The target is a CdiI immunity protein domain-containing protein from Burkholderiales.

Target sequence: MPTIISKGQQQFPDLAAFIGGWFHQDFDIHGNSLEEVVAAFKAESDAALVAPLVDDIDAFLATGDEGMEERFQDIFRPDIIPTSFRPTTRAFLLAVREALVAGPG

Starting nanobody, numbered sequentially along the chain: EVQLVESGGGLVQPGGSLTLSCAASGFTFSRYNMAWYRQAPGKKRELVAFIKRSGYTVYMDSVKGRFTISRDNAKNSVYLQMNSLRAEDTAVYYCAARDYLNPDLSWGQGTLVTVSS

Structure prediction before any mutation:
């Protein structure tokens, strides 16, 4: 069986890169809130990276709510758990998604 | 308005094949991620296959290798080719769409697939 990290990189590569790069143990250098971290990502990254990231979030959400926290942990192995920002992993991902598709203003 | 119409369901013997189709209208089809879900009696609706706007696909383990999701942007359609069908594949199959900007899911009415000897 492929490793959980390998499986996540194959199915959700842009989400894996985002979580690893922007929600690591030093995440607060980007901001104090989920919205500030996402804003920093958008300011520092190629705008073309936003759409594939949103698509990966949609694909992951589509796998369902049951066991989502465990599935997220197994695939992405994040330093900071999503429930540090929102009551559930689903709510965290929806908030990230909303911030990603919001306009600059 | 977004409309999704599934077709192709029916009664099939174990080991058989079916192709499900979903005709989409009322939106810019290429802007949407598309999926097939299914719901068996007494069970929660579950993902079967997801196809990103890019064409990249995600499958649940239970159908990987047997089912193929595809999309045809020229025909505003998404398909599910189902091979090597098993009794546990019996369910109502739903086409679903999610707009890039709007996270709300749009659903079809479903098509029944019954796999029975």
């Amino acid at each position: 069986m492929p490793t959980i990290i390998s499986k996540g990189q194959q199915q959700f590569p842009d989400l894996a890169a985002f979580i690893g790069g922007w929600f690591h143990q030093d995440f607060d250098i980007h901001g104090n809130s989920l919205e500030e971290v996402v804003a920093a990502f958008k300011a520092e990254s190629d705008a073309a990276l936003v759409a594939p990231l949103v698509d990966d979030i949609d694909a992951f959400l589509a796998t369902g709510d049951e066991g989502m926290e465990e599935r997220f942990q197994d695939i992405f192995r994040p330093d900071i758990i999503p429930t540090s920002f929102r009551p559930t992993t689903r709510a965290f991902l929806l908030a990230v998604r909303e911030a990603l598709v919001a306009g600059p203003g | 308005e977004v409309q999704l119409v599934e077709s192709g369901g029916g009664l099939v013997q174990p080991g058989g094949s079916l192709t499900l189709s979903c005709a989409a209208s009322g939106f810019t089809f290429s802007r949407y991620n598309m999926a097939w879900y299914r719901q068996a009696p007494g069970k929660k609706r579950e993902l079967v296959a997801f196809i990103k706007r890019s064409g990249y696909t995600v499958y649940m383990d239970s159908v990987k290798g047997r089912f193929t999701i595809s999309r045809d942007n020229a025909k505003n359609s998404v398909y599910l080719q189902m091979n090597s069908l098993r009794a546990e594949d019996t369910a109502v199959y739903y086409c679903a769409a999610r707009d890039y900007l709007n996270p709300d899911l749009s659903w079809g009415q479903g098509t029944l697939v019954t796999v029975s000897s």

All structures and binding effects described here are computed predictions, and however plausible, none has been measured.

The first mutant carries R98Y in the binder's CDR3, and the modelled interaction gets stronger. The arginine forms a salt bridge with target D58 but also lies near the positive charge of target R90. Tyrosine still rests against D58 while shedding both the attraction and the repulsion. Relief of that repulsion may outweigh the loss of the bridge and of nearby contacts, including hydrogen bonds from binder N33 and Y37. This mutant becomes the parent.

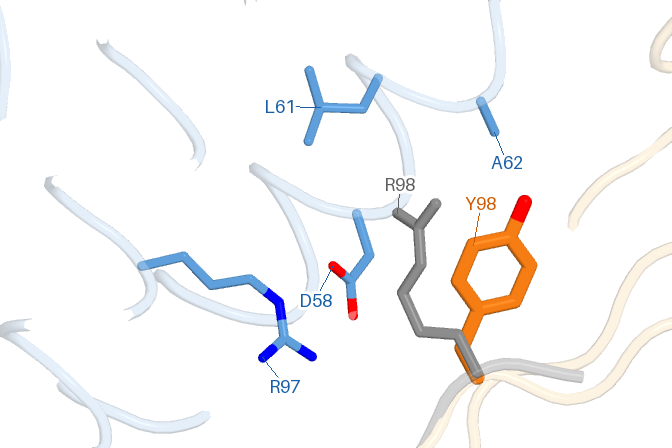
R98Y beside target D58, L61, A62 and R97, with the old side chain gray, the new one orange and the target blue. These views use one predicted model apiece and draw its polar contacts as dashes; only those that persist from model to model count as bonds in the text.

Combining F50H and R53K in CDR2 is predicted to be very damaging. In the parent, F50 lies against target D58, A59 and A62, and R53 pairs with target D55. The mutant cannot be placed reliably on the target. Histidine may be too polar for the alanine patch, or lysine a poor substitute for arginine's broad charged group. Neither change is kept.

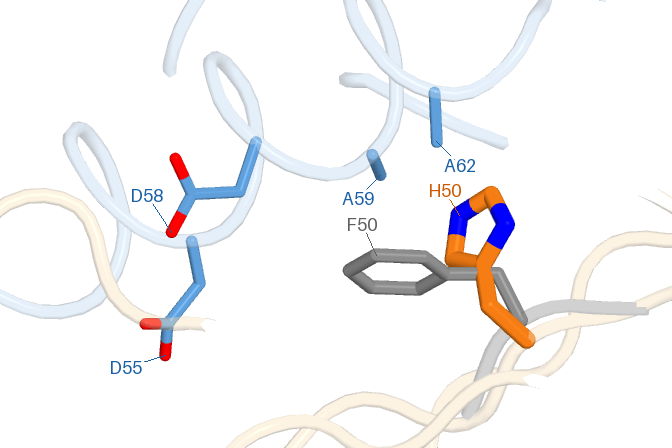
F50H laid onto the parent's pose, near target D55, D58, A59 and A62.

With V58I in CDR2 and the reversion Y98R, the binder is predicted to bind much more weakly. Isoleucine touches target Q11 and F12 as valine does, and arginine recovers its bridge to target D58. Polar contacts even appear elsewhere, so the contacts do not explain the loss. Undoing the first change probably contributes, while the effect of isoleucine alone is unknown. The parent stays.

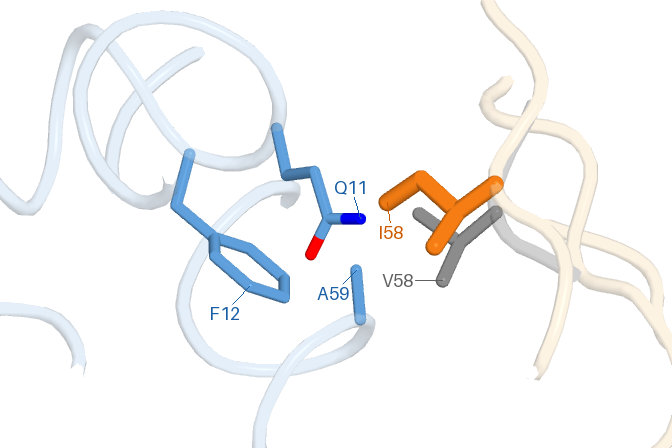
V58I next to target Q11, F12 and A59.

The next mutant pairs N33R in CDR1 with K52H in CDR2 and is far less likely to bind, by the model. The parent's N33 hydrogen-bonds to target D55, while its K52 bridges to target D56 and hydrogen-bonds to the backbone of target Q11. Replacing both leaves no dependable binding arrangement, and the pair is dropped.

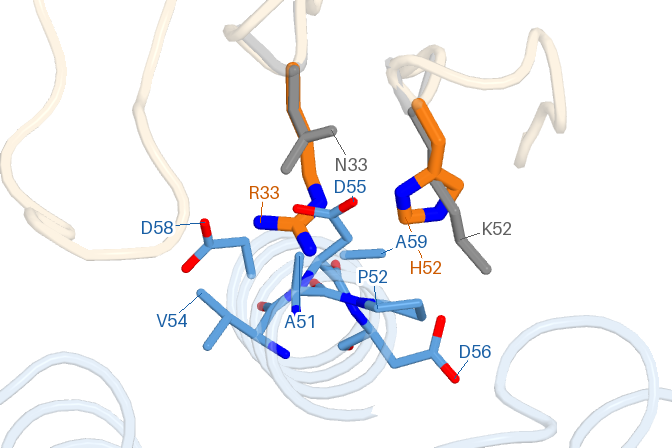
N33R and K52H overlaid on the parent's pose, with target residues including D55, D56 and D58.

N33R alone gives a large predicted loss. An arginine might seem well suited to target D55 and D58, yet no convincing complex emerges. A likely reason is that the compact asparagine occupies a space too tight for a long side chain, whatever its charge. The binder keeps N33.

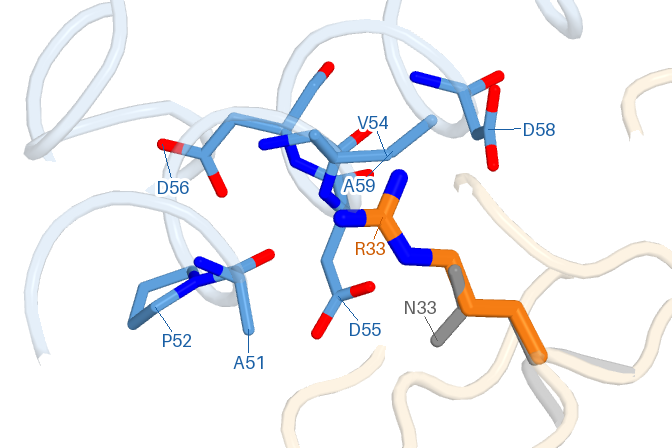
N33R placed in the parent's pose, near target V54, D55, D56 and D58.

For K52H alone, the modelled interaction gets much weaker. The binder's placement is again uncertain, so either half of the earlier pair suffices to disrupt it. Histidine is shorter than lysine and mostly uncharged, and probably cannot maintain the links to target D56 and Q11. K52 remains in the parent.

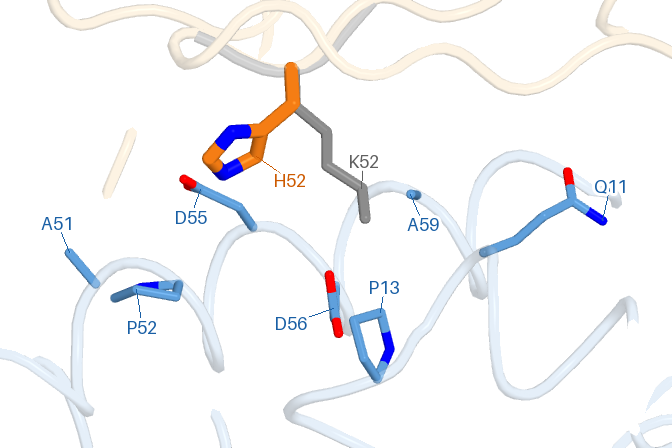
K52H superimposed on the parent's pose, near target Q11, P13, D55 and D56.

After the change R53D, the binder is much less likely to bind, by the model. Its arginine had formed a salt bridge with target D55, and the mutant has no trustworthy bound structure. Aspartate would put one negative charge beside another, presumably turning attraction into repulsion. The change is discarded.

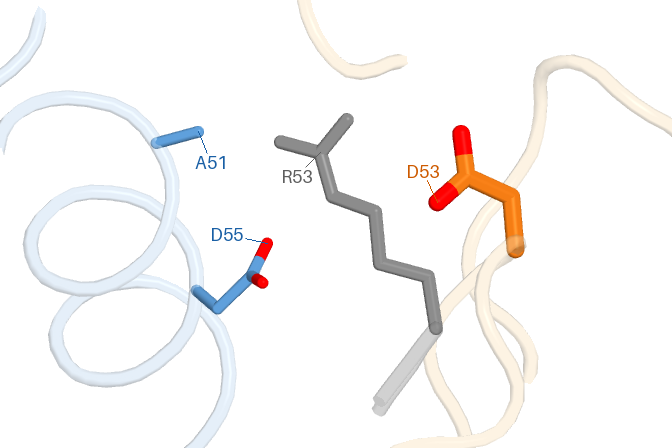
R53D with target A51 and D55.

F50V in CDR2 together with P103D in CDR3 produces a large predicted loss. The parent's F50 covers target D58, A59 and A62, and its P103 sits against target L94 and R97. The mutant's contacts cannot be assigned with confidence. Valine may leave a gap where the ring was, and aspartate may suit the leucine surface poorly, but their effects cannot be separated. Both are set aside.

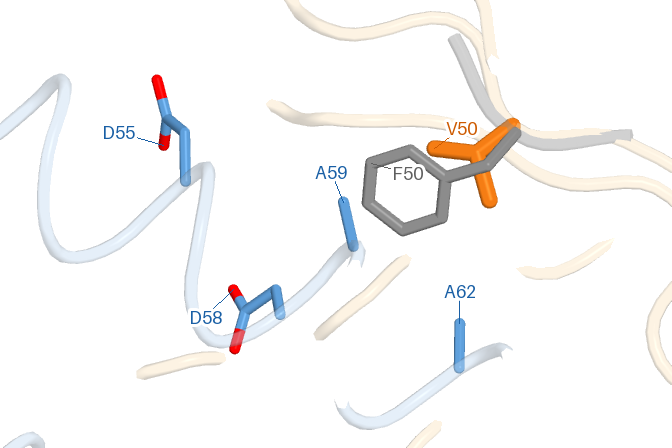
F50V laid onto the parent's pose, facing target D55, D58, A59 and A62.

A mutant bearing N33H and V58F is predicted to bind far more weakly. In the parent, N33 meets target D55 and V58 nestles against target Q11 and F12. Both replacements introduce rings, so crowding at either site could explain why no reliable complex is found. The parent is unchanged.

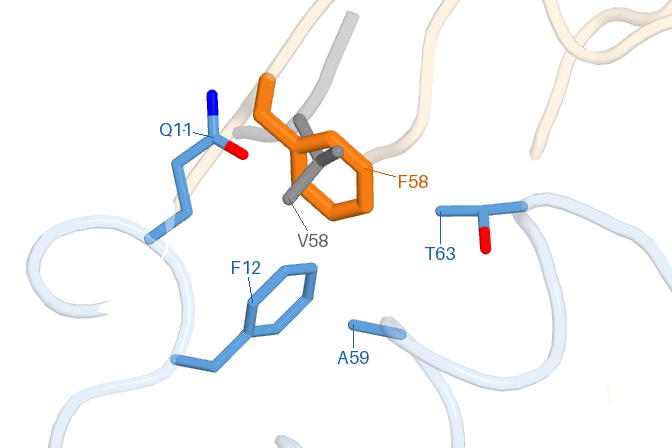
V58F among target Q11, F12, A59 and T63.

Introducing N33Y with the CDR3 change D99E is predicted to be severely damaging. Binder D99 hydrogen-bonds to target R97 through its backbone, which glutamate could in principle also do. Tyrosine at position 33 would fit the pattern of too much bulk beside target D55. With no settled pose and both changes made together, that remains a suspicion, and neither goes forward.

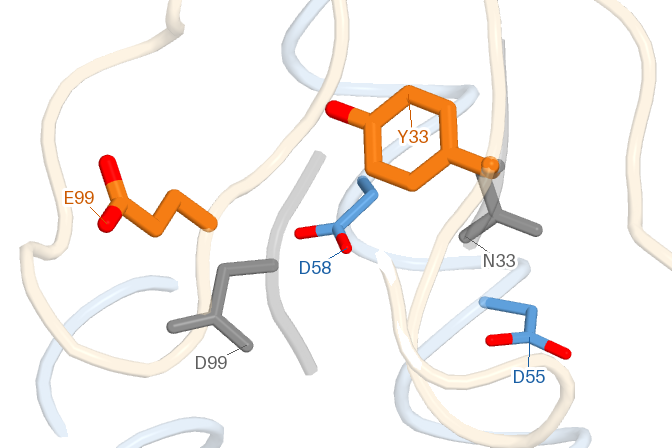
N33Y and D99E overlaid on the parent's pose, with target D55 and D58.

L105P, in CDR3, is predicted to be advantageous. Neither leucine nor proline makes a lasting contact with the target, but the backbone of binder N102 gains a hydrogen bond to target R97. Proline restricts backbone rotation and may hold the loop in a shape that suits the target, acting on the interface indirectly. This mutant is the new parent.

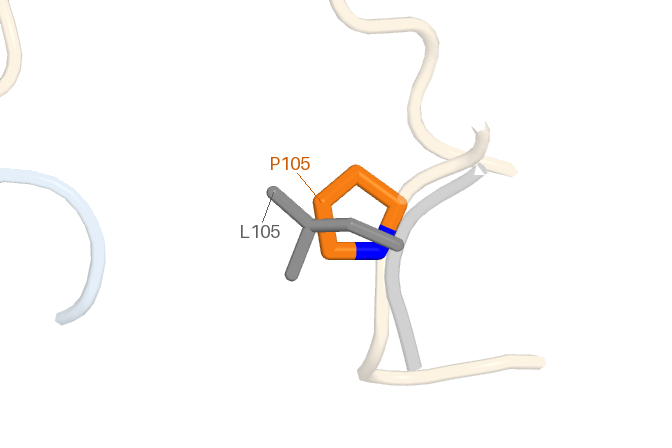
L105P, with no target residue near enough to be drawn.

With V58S, the modelled interaction gets far weaker. Serine gives up valine's packing against target Q11 and F12. The hydrogen bond from binder N102 also disappears, although binder Y37 gains one to the backbone of target A62. A small polar side chain seems unable to replace the nonpolar contact, and valine is retained.

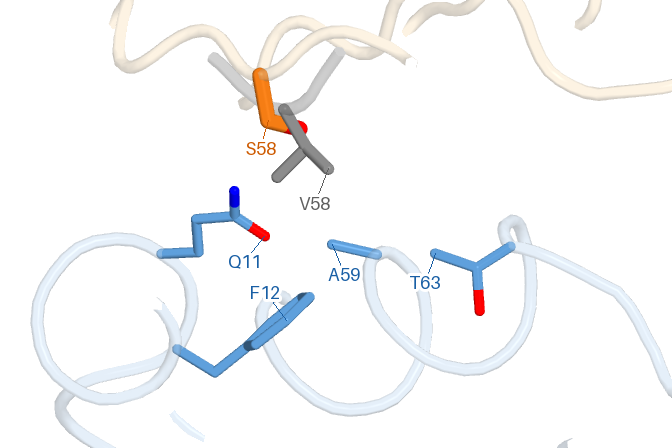
V58S beside target Q11, F12, A59 and T63.

N33G combined with L101F in CDR3 is predicted to be tolerated, with essentially no change in binding. Glycine loses the contacts with target D55, which binder K52 now leans against. Phenylalanine settles on target V101, where leucine only brushed it, and the bond from binder N102 is lost. These effects may cancel, but they suggest that avoiding bulk at position 33 matters more than its hydrogen bond. The parent stays as it is.

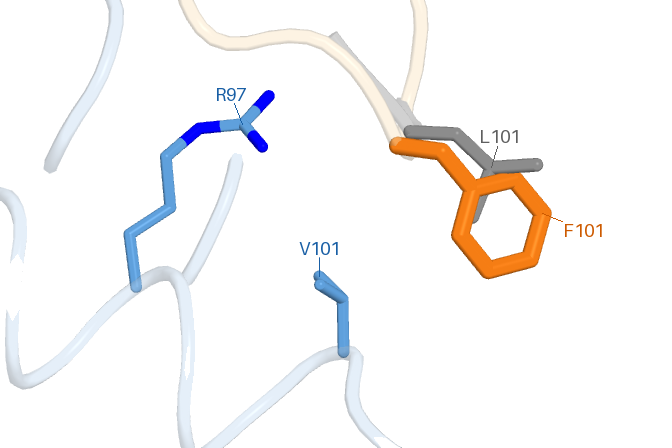
L101F near target R97 and V101.

Y56N in CDR2 and L101Y in CDR3 together yield a predicted gain. Binder position 56 has no persistent target contact before or after, and the new Y101 only grazes target R97 and V101, as leucine did. The contacts offer no explanation, and neither change can take the credit alone. Both pass into the parent.

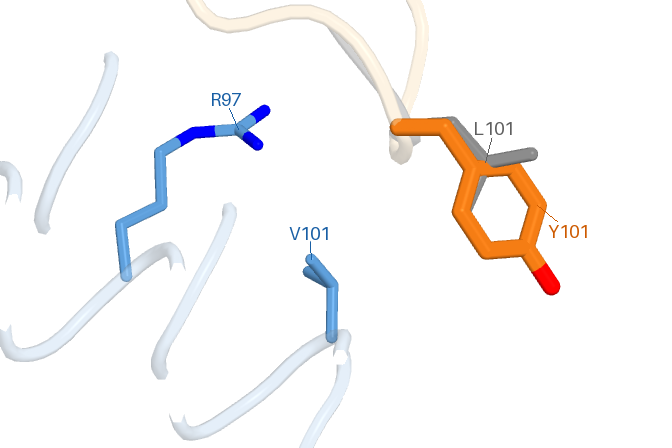
L101Y alongside target R97 and V101.

The K52T mutant is predicted to bind much more weakly. Threonine touches target D55 but loses lysine's salt bridge to target D56 and its bond to the backbone of target Q11. Binder N56 picks up a bond to that backbone, evidently without making up the difference. As with histidine, the missing reach and positive charge are the likely cause. Lysine is kept.

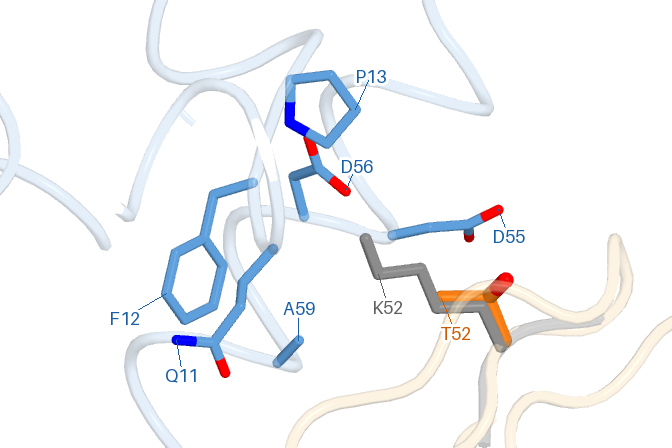
K52T with target residues including Q11, F12, D55 and D56.

Making Y100R and P103T together in CDR3 brings a large predicted loss. Arginine preserves the backbone hydrogen bond to target R97 but loses the tyrosine's packing against target A51, V54 and V101. Threonine still meets target L94 but, unlike proline, does not rest on R97. Loss of this largely nonpolar packing plausibly explains the result, though each change's share is unknown. Neither is adopted.

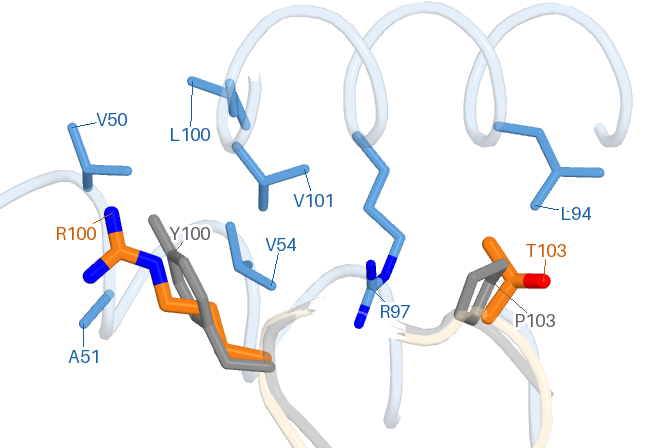
Y100R and P103T facing target residues including A51, V54, L94, R97 and V101.

The best design overall carries Y56N, R98Y, L101Y and L105P, and is predicted to bind far more tightly than the starting nanobody.

Final sequence: EVQLVESGGGLVQPGGSLTLSCAASGFTFSRYNMAWYRQAPGKKRELVAFIKRSGNTVYMDSVKGRFTISRDNAKNSVYLQMNSLRAEDTAVYYCAAYDYYNPDPSWGQGTLVTVSS

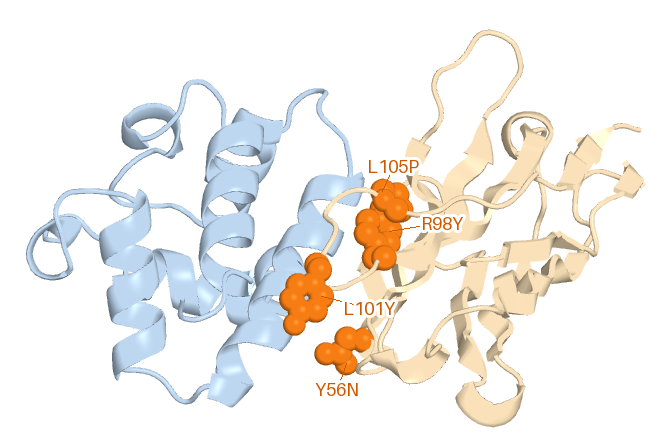
The final complex, with the target pale blue, the binder pale orange and the side chains that differ from the start as orange spheres.

Against this target, the predictions favor long, positive side chains at binder positions 52 and 53, with lysine reaching target D56 and arginine pairing with target D55. Positive charge is not welcome everywhere along this acidic stretch. At binder position 98, tyrosine is preferred to arginine, perhaps because target R90 is close, and position 33 appears to need a small residue such as asparagine.

Around these charges, the favored designs supply nonpolar packing: binder F50 on target A59 and A62, binder V58 on target Q11 and F12, binder Y100 on target A51, V54 and V101, and binder P103 on target L94 and R97. The evidence for F50, Y100 and P103 comes only from paired changes. The CDR3 backbone hydrogen-bonds to target R97, and proline at binder position 105 may support that loop's shape. The predictions argue against bulk at binder position 33, a short or neutral residue at 52, negative charge at 53 and a small polar residue at 58.